Mutating a nanobody against all-trans retinoic acid-induced differentiation factor

The starting design is a nanobody that rests all three CDR loops and part of its framework against all-trans retinoic acid-induced differentiation factor. Every structure and binding outcome here is computed, with no experiment behind it.

Target sequence: MCKTTRTDLSFIFFLLIFLYSWFPVTQGSVQKVCSQCGGGLRNSSAVGELCKFNSSFVLEGRCCLQRHGEQELIVGLDLWNCSLTQVDEYLDQAFTAVIIDLSDNPVTNMSESAFQGFISLQYLALPRLLECPGGNRSWEHVDIFKSERICKGQKDACNATGDMSWLCPENSLCQPDGPGMFQCACASSYYGYKCLKEGAFPMLEFFGILGPLTVLTSALLWLSQRRKAKSS

Starting nanobody: EVQLQESGGGLVQAGGSLRLSCAASGRTSRILIMGWFRQAPGKEREFVAEIRRALGITYYADSVKGRFTISRDNAKNTVYLQMNSLKPEDTAVYYCAALYAGSTVETYWGQGTQVTVSS

Predicted starting complex, target first:
Amino acid sequence: MCKTTRTDLSFIFFLLIFLYSWFPVTQGSVQKVCSQCGGGLRNSSAVGELCKFNSSFVLEGRCCLQRHGEQELIVGLDLWNCSLTQVDEYLDQAFTAVIIDLSDNPVTNMSESAFQGFISLQYLALPRLLECPGGNRSWEHVDIFKSERICKGQKDACNATGDMSWLCPENSLCQPDGPGMFQCACASSYYGYKCLKEGAFPMLEFFGILGPLTVLTSALLWLSQRRKAKSS
Amino acid sequence: EVQLQESGGGLVQAGGSLRLSCAASGRTSRILIMGWFRQAPGKEREFVAEIRRALGITYYADSVKGRFTISRDNAKNTVYLQMNSLKPEDTAVYYCAALYAGSTVETYWGQGTQVTVSS
Repeated sequence: MCKTTRTDLSFIFFLLIFLYSWFPVTQGSVQKVCSQCGGGLRNSSAVGELCKFNSSFVLEGRCCLQRHGEQELIVGLDLWNCSLTQVDEYLDQAFTAVIIDLSDNPVTNMSESAFQGFISLQYLALPRLLECPGGNRSWEHVDIFKSERICKGQKDACNATGDMSWLCPENSLCQPDGPGMFQCACASSYYGYKCLKEGAFPMLEFFGILGPLTVLTSALLWLSQRRKAKSS
Repeated sequence: EVQLQESGGGLVQAGGSLRLSCAASGRTSRILIMGWFRQAPGKEREFVAEIRRALGITYYADSVKGRFTISRDNAKNTVYLQMNSLKPEDTAVYYCAALYAGSTVETYWGQGTQVTVSS
């Protein structure tokens, strides 16, 4: 019965195709956000001044990059005047940025989570119609000019005055996760799903469903093999 | 609209330690990054260390990594550079710098403080 060998080979090919799709996208998409827009920076741009500040920063197109060994981190992203109507798809590549300029673009809305994970962001220039992510309360200064809104000095959402114990459940610690955003991580003596919510992983429900499904699938495959053997 | 005042420079023997201070005044809440640079006679000014306002993230030049430590006291609006295991090659004028986000983003510099390391 050679069907099992053919099935295993197909599964291996499927897995390899899935892995190749995942790897090329991850590696090949590095710095795509830097090439969304042609041209260079304008004189006296915020990203340009950032890139002059530290000699280890390298300006490549619309990005200011920090080289750290083999890794390149985006510390500045300048998409000023790029006729962009949407920037969400590649924006997450710049989650390490200190300065981002999205002003003078026809963007009319942006996801509330577009800046999730942007914990280093300290200067964000937006079209005037867009609100600062996390609201003005998440920023030390919000300056409004004729056509742009500039959000300066991202506050630590975990270090807000008041009762921080309300933000995270017992046995967890607050960690910043971008403007106005946080996540709760297990304290050092705790782990797993339980520290974020009320209880342990629903082992009974998960394995109660997965177990019978696995047994059923195995039985159907075994019966299919017996029927093929009987008919041959 | 920020002013930077360095202090703590001086003469020290090789292998010794020195701590530089940079006090910022004015609209200090608009500072994005503070850092230390140095310029030896006849050489270009070079980066030494920086500390970012967000989360206190620090970076160092390779030549000082492991010997120098940058830190910040937000209550005093002051950045420190602890220099340990000093070498004669560390002799330079040390400058404090701030990347400031006013109506434009621009860099402000202190007047500099001399550090001399004798052998």

Numbering is sequential along each chain, not by an antibody scheme, and residues belong to the binder unless assigned to the target. I33, F37, A97, L99 and T107 surround F53 on a target helix, while E50 hydrogen-bonds to neighbouring target N54. CDR1 reaches the strand around target H141, and the backbone of A101 and G102 bonds to target K152. Each mutant is built on and compared with the template, the best design so far.

The L to T change at position 99 seems to hurt predicted binding. In CDR3, L99 lies against target L50 and F53, whereas the shorter, more polar threonine here reaches only target F53. F37 gains contact with target N54, but R30 loses its salt bridge to target D143. Either loss could account for the drop.

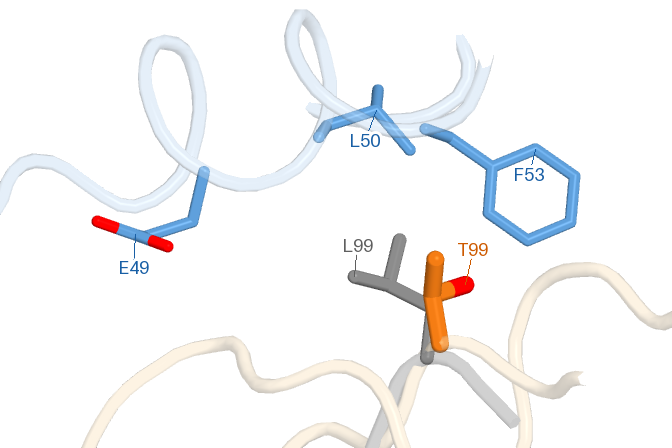
L to T at position 99, with the old side chain gray, the new one orange, and target E49, L50 and F53 blue. Only one of the repeated predictions is pictured each time, with dashes for its possible hydrogen bonds; the description keeps to bonds found in a majority of the models.

The next mutant combines S to G at position 29 with E to D at position 50, and its predicted binding is weaker than the template's. Glycine bonds to target H141 through its backbone but gives up serine's packing there. In CDR2, aspartate loses the hydrogen bond to target N54, plausibly because it is one carbon shorter. The two effects cannot be separated.

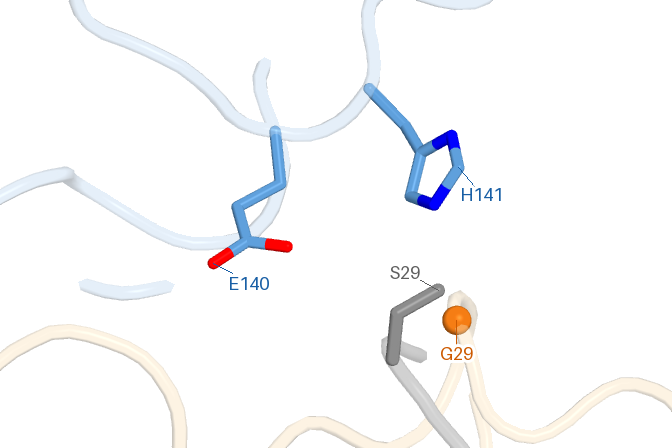
S to G at position 29, beside target E140 and H141.

Here E to F at position 50 and I to L at position 57 are examined. Predicted binding is greatly diminished. The mutant has no reliable placement, so its contacts cannot be read. I57 only grazes target S120, while phenylalanine cannot replace glutamate's bond to target N54, making position 50 the likelier, though unproven, cause.

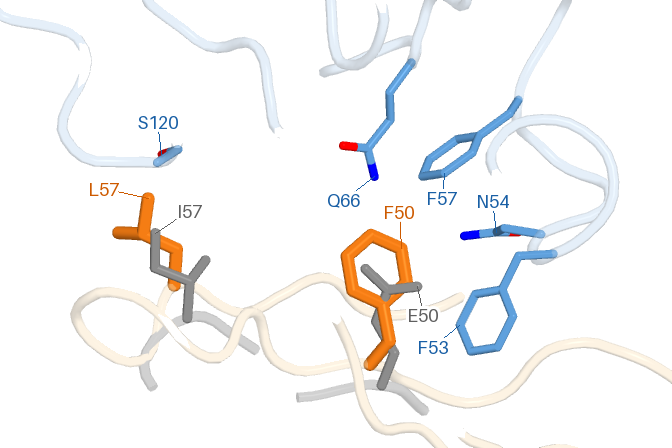
E to F at position 50 and I to L at position 57, with target F53, N54, F57, Q66 and S120.

For modelled binding, A to N at position 97 is very harmful. A97, at the base of CDR3, touches target F53, and this mutation alone leaves the binding arrangement uncertain. A larger, polar amide probably fits poorly so close to the aromatic ring.

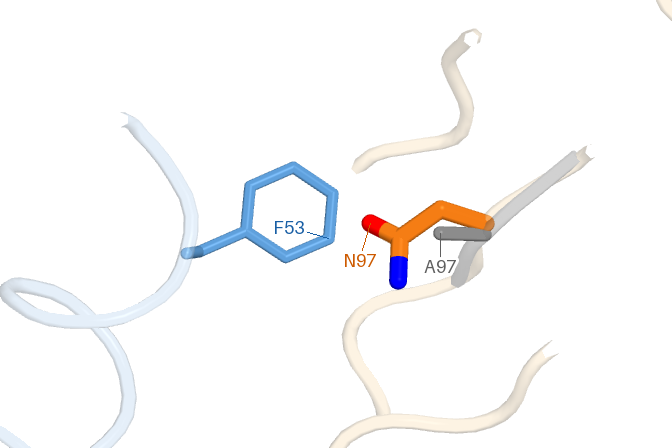
A to N at position 97, laid onto the template's pose beside target F53.

The prediction for S to I at position 29 with G to E at position 102 is a large loss. Isoleucine lets go of target H141, although E102 preserves the backbone bond to target K152. The links from R30 to target D143, L32 to target I99 and E50 to target N54 also vanish, suggesting a disturbance well beyond the mutated sites.

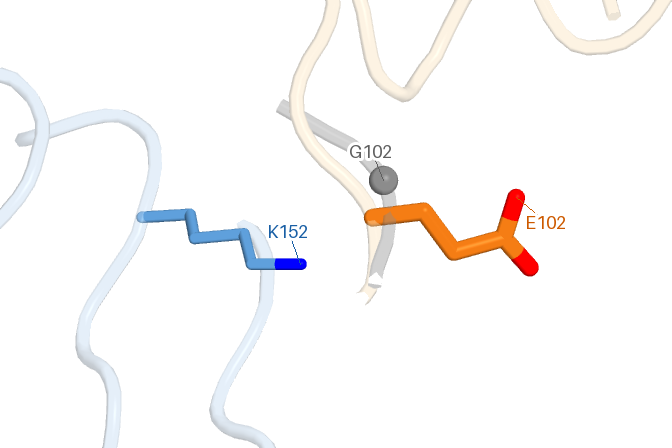
G to E at position 102, beside target K152.

Changing S to P at position 103 appears to weaken computed binding. Neither residue makes lasting contact with the target, and only the distant packing of S29 on target H141 is lost. The contacts explain little, though proline may restrict the CDR3 backbone unfavorably.

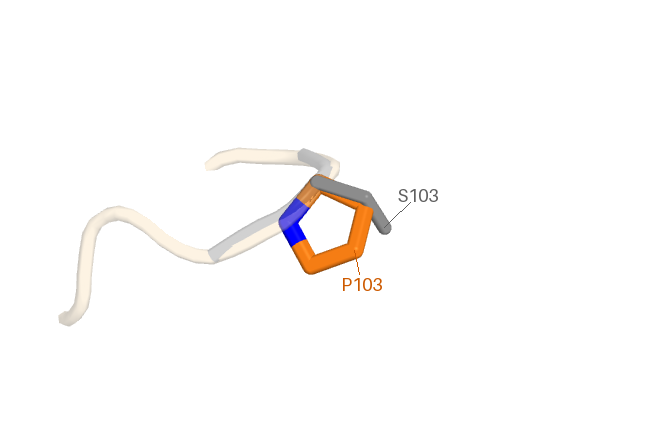
S to P at position 103, with no target residue close enough to draw.

The mutant with R to L at position 30 has stronger predicted binding than the template. This CDR1 arginine forms a salt bridge with target D143 but also sits near the positive charge of target K152. Leucine instead packs against target H141 and K152. Trading repulsion for nonpolar contact apparently outweighs losing the bridge and some packing by S29 and A101. This mutant becomes the template.

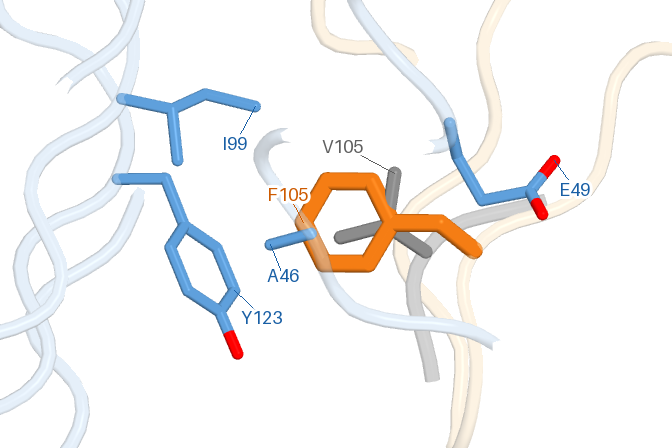
V to F at position 105, with target A46, E49, I99 and Y123.



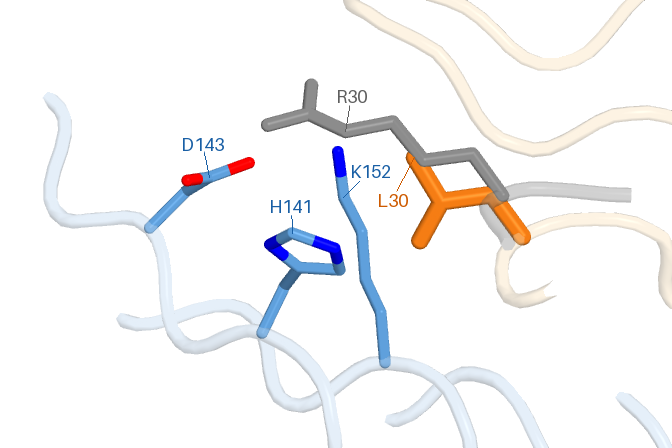
R to L at position 30, with target H141, D143 and K152.

Just before that mutation, and still on the starting design, I to V at position 33 is paired with V to F at position 105. Predicted binding is far weaker, and the pair is not kept. I33 touches target F53, and V105 fits against target A46, E49 and Y123, but the mutant finds no dependable pose. Lost reach at 33, crowding at 105, or both may be responsible.

For predicted binding, R to Y at position 52 is about neutral. In the template, now carrying L30, this CDR2 arginine hydrogen-bonds to target Q66 and rests on target V98. Tyrosine keeps only the packing, so the bond seems dispensable. The template retains arginine.

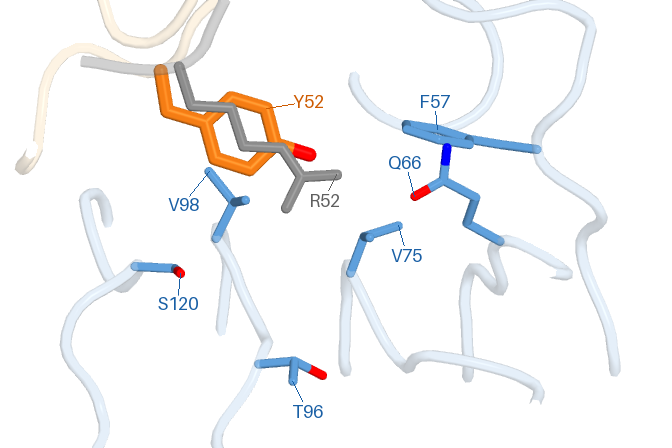
R to Y at position 52, with target Q66, V98 and S120.

The call for A to Y at position 97 with L to V at position 99 is a large predicted loss. Both original residues touch target F53, and the mutant cannot be placed with confidence. As with asparagine, enlarging position 97 may crowd that ring, though valine could contribute too.

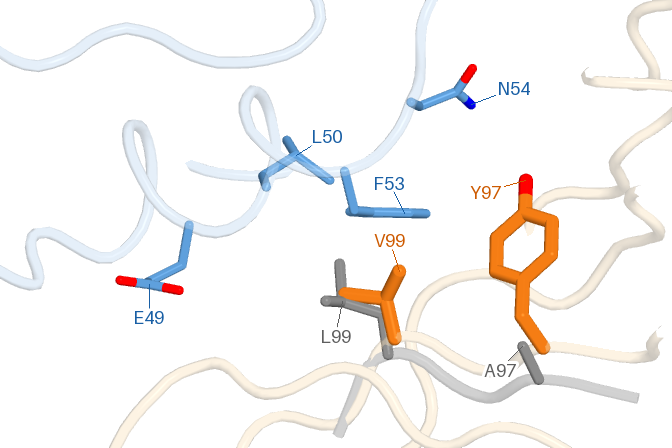
A to Y at position 97 and L to V at position 99, with target E49, L50, F53 and N54.

The R to L change at position 53 seems to do little to predicted binding. Arginine makes a salt bridge with target E140 and a hydrogen bond to target Q122, while leucine holds no stable contact. These polar links may barely repay the cost of shedding water. The mutation is not kept.

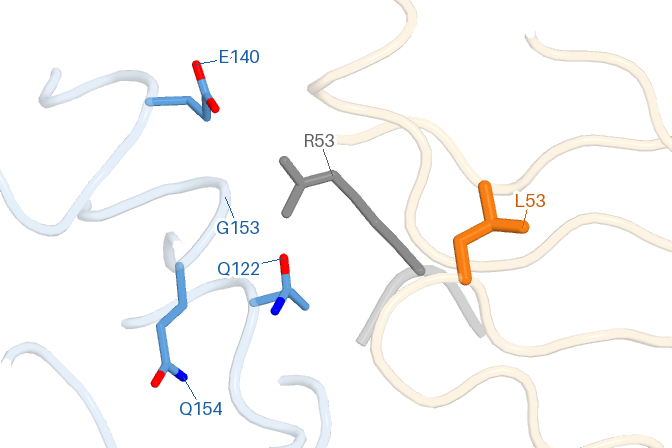
R to L at position 53, with target Q122 and E140.

With L to W at position 32 and A to S at position 54, modelled binding is far weaker than the template's. Tryptophan keeps target I99 but exchanges target Q122 for target V98. Serine loses alanine's close fit against target S120 and Q122, and L30 slips off target K152. Added bulk or polarity may unseat these loops, but neither mutation is tested alone.

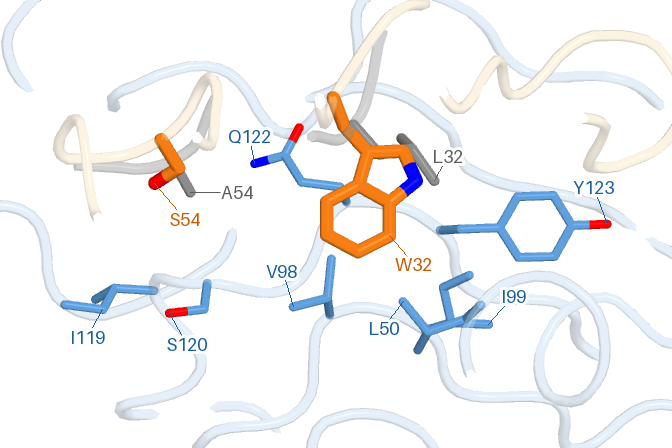
L to W at position 32 and A to S at position 54, with target V98, I99, S120 and Q122.

Here I to M at position 33 is examined with I to P at position 57. Predicted binding is enhanced, and both enter the template. Where isoleucine touches only target F53, the longer, flexible methionine also reaches target L50 and V98. Proline merely brushes target H68. Fuller hydrophobic packing is a plausible explanation, though proline could also help by stiffening CDR2.

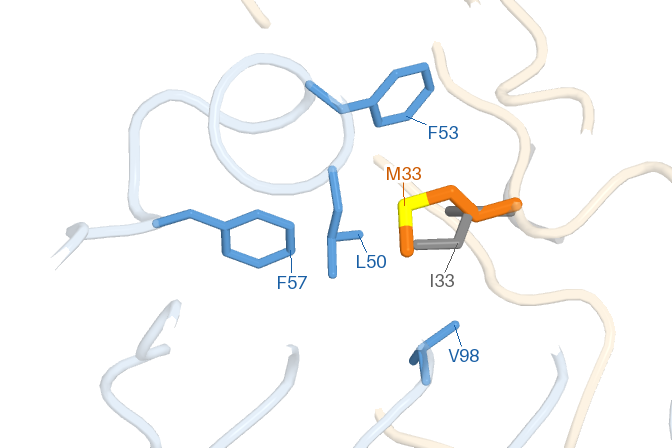
I to M at position 33, with target L50, F53, F57 and V98.

For computed binding, R to Y at position 52 together with L to T at position 99 is beneficial, and both are carried forward. Tyrosine gives up the bond to target Q66 and lies against target V98 and S120. Threonine now touches both target L50 and F53. F37 gains target N54, while R53 loses its polar links and V105 leaves target Y123. Singly, on earlier templates, these mutations are neutral and harmful respectively, so their value appears to depend on each other or on the surrounding residues.

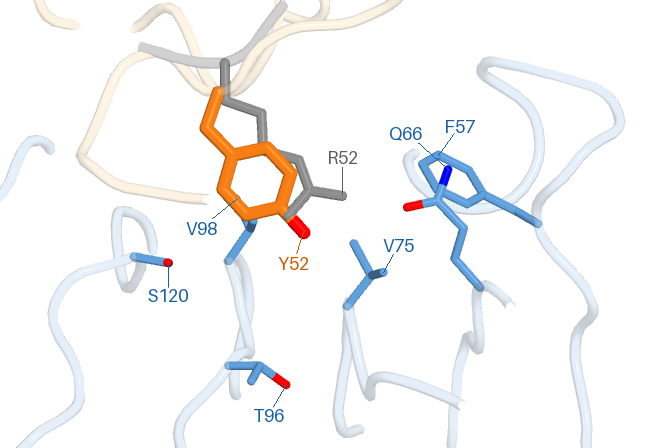
R to Y at position 52, with target F57, Q66, V98 and S120.

The prediction for M to V at position 33 with V to S at position 105 is a large loss. M33, which in this template touches target F53 and F57, gives way to a valine that reaches only the former. Serine keeps target E49 but loses target A46. The nanobody shifts, and CDR1 loses contacts with target I99, E140 and K152. Shrinking both side chains probably undermines the seating on the helix.

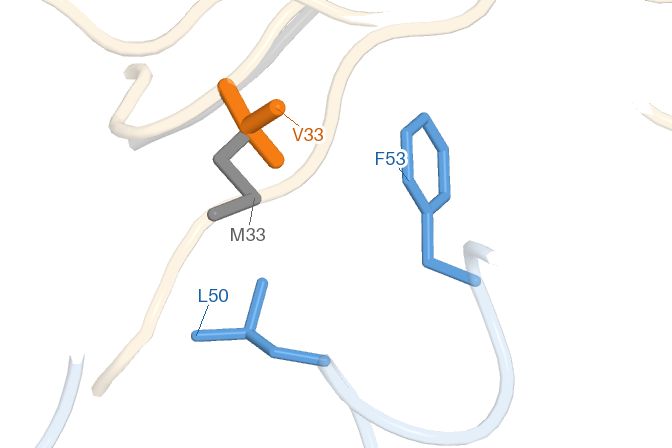
M to V at position 33, with the old binder laid onto the new pose beside target L50 and F53.

Changing E to I at position 50 and R to I at position 53 seems to hurt predicted binding badly. I50 packs against target F53, N54 and F57 but cannot reproduce glutamate's hydrogen bonds to target N54 and Q66. L55 also loses its backbone bond to target S120. Since R53 hardly touches the target here and its earlier replacement is tolerated, position 50 is the likelier cause.

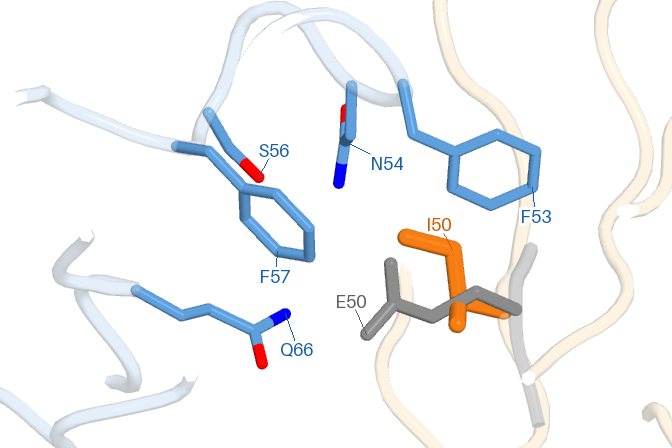
E to I at position 50, with target F53, N54, F57 and Q66.

The mutant pairing Y to I at position 59 with V to P at position 105 has weaker predicted binding than the template. Isoleucine retains target Q66 and H68 but loses target S56. Proline trades target E49 for target I99, and T99 comes away from target F53. Either the shorter CDR2 side chain or a constrained CDR3 could be responsible.

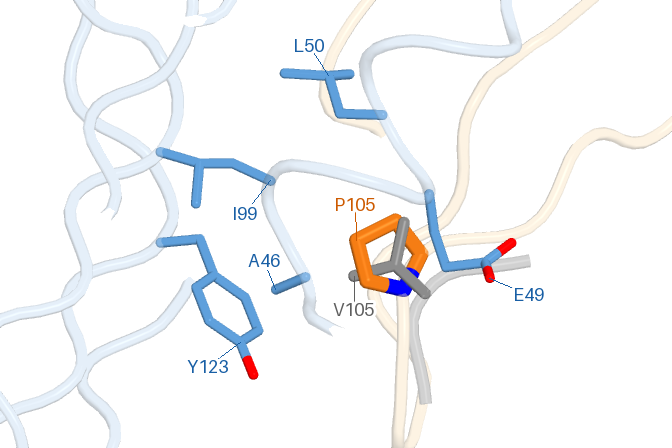
V to P at position 105, with target A46, E49 and I99.

The best design overall carries R to L at position 30, I to M at 33, R to Y at 52, I to P at 57 and L to T at 99. Its interface is confidently modelled, and its predicted binding is far better than the starting design's.

Final nanobody: EVQLQESGGGLVQAGGSLRLSCAASGRTSLILMMGWFRQAPGKEREFVAEIYRALGPTYYADSVKGRFTISRDNAKNTVYLQMNSLKPEDTAVYYCAATYAGSTVETYWGQGTQVTVSS

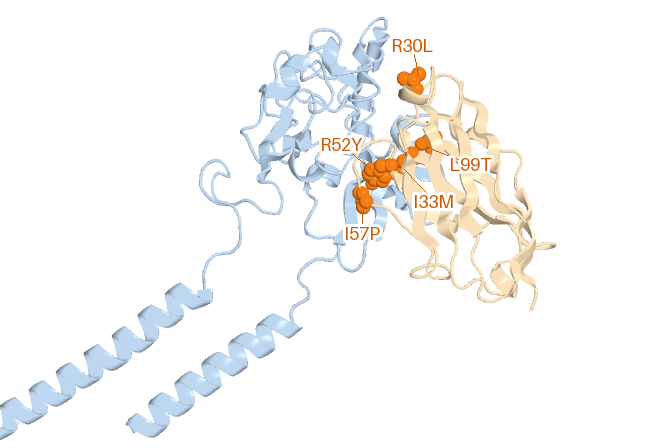
The final complex, with the target pale blue, the binder pale orange and the mutated side chains as orange spheres.

The predictions favor a snug, mostly nonpolar enclosure for target F53, built from M33, F37, a small A97, T99 and T107. Beside it they favor glutamate at 50, long and polar enough to bond to target N54 and Q66. Near target K152, leucine at 30 does better than arginine, and the backbone at 101 and 102 supplies hydrogen bonds. L32, Y52, A54, L55 and Y59 cover the adjoining strands and loops, while V105 rests on the helix. Y52 and T99 are favored as a pair in this setting, and the salt bridges from positions 30 and 53 appear expendable.

The predictions disfavor asparagine at 97 and proline at 103. With less certainty, because the mutations come in pairs, they also argue against replacing E50 or V105, shortening position 33, or adding aromatic bulk at 32 or 97.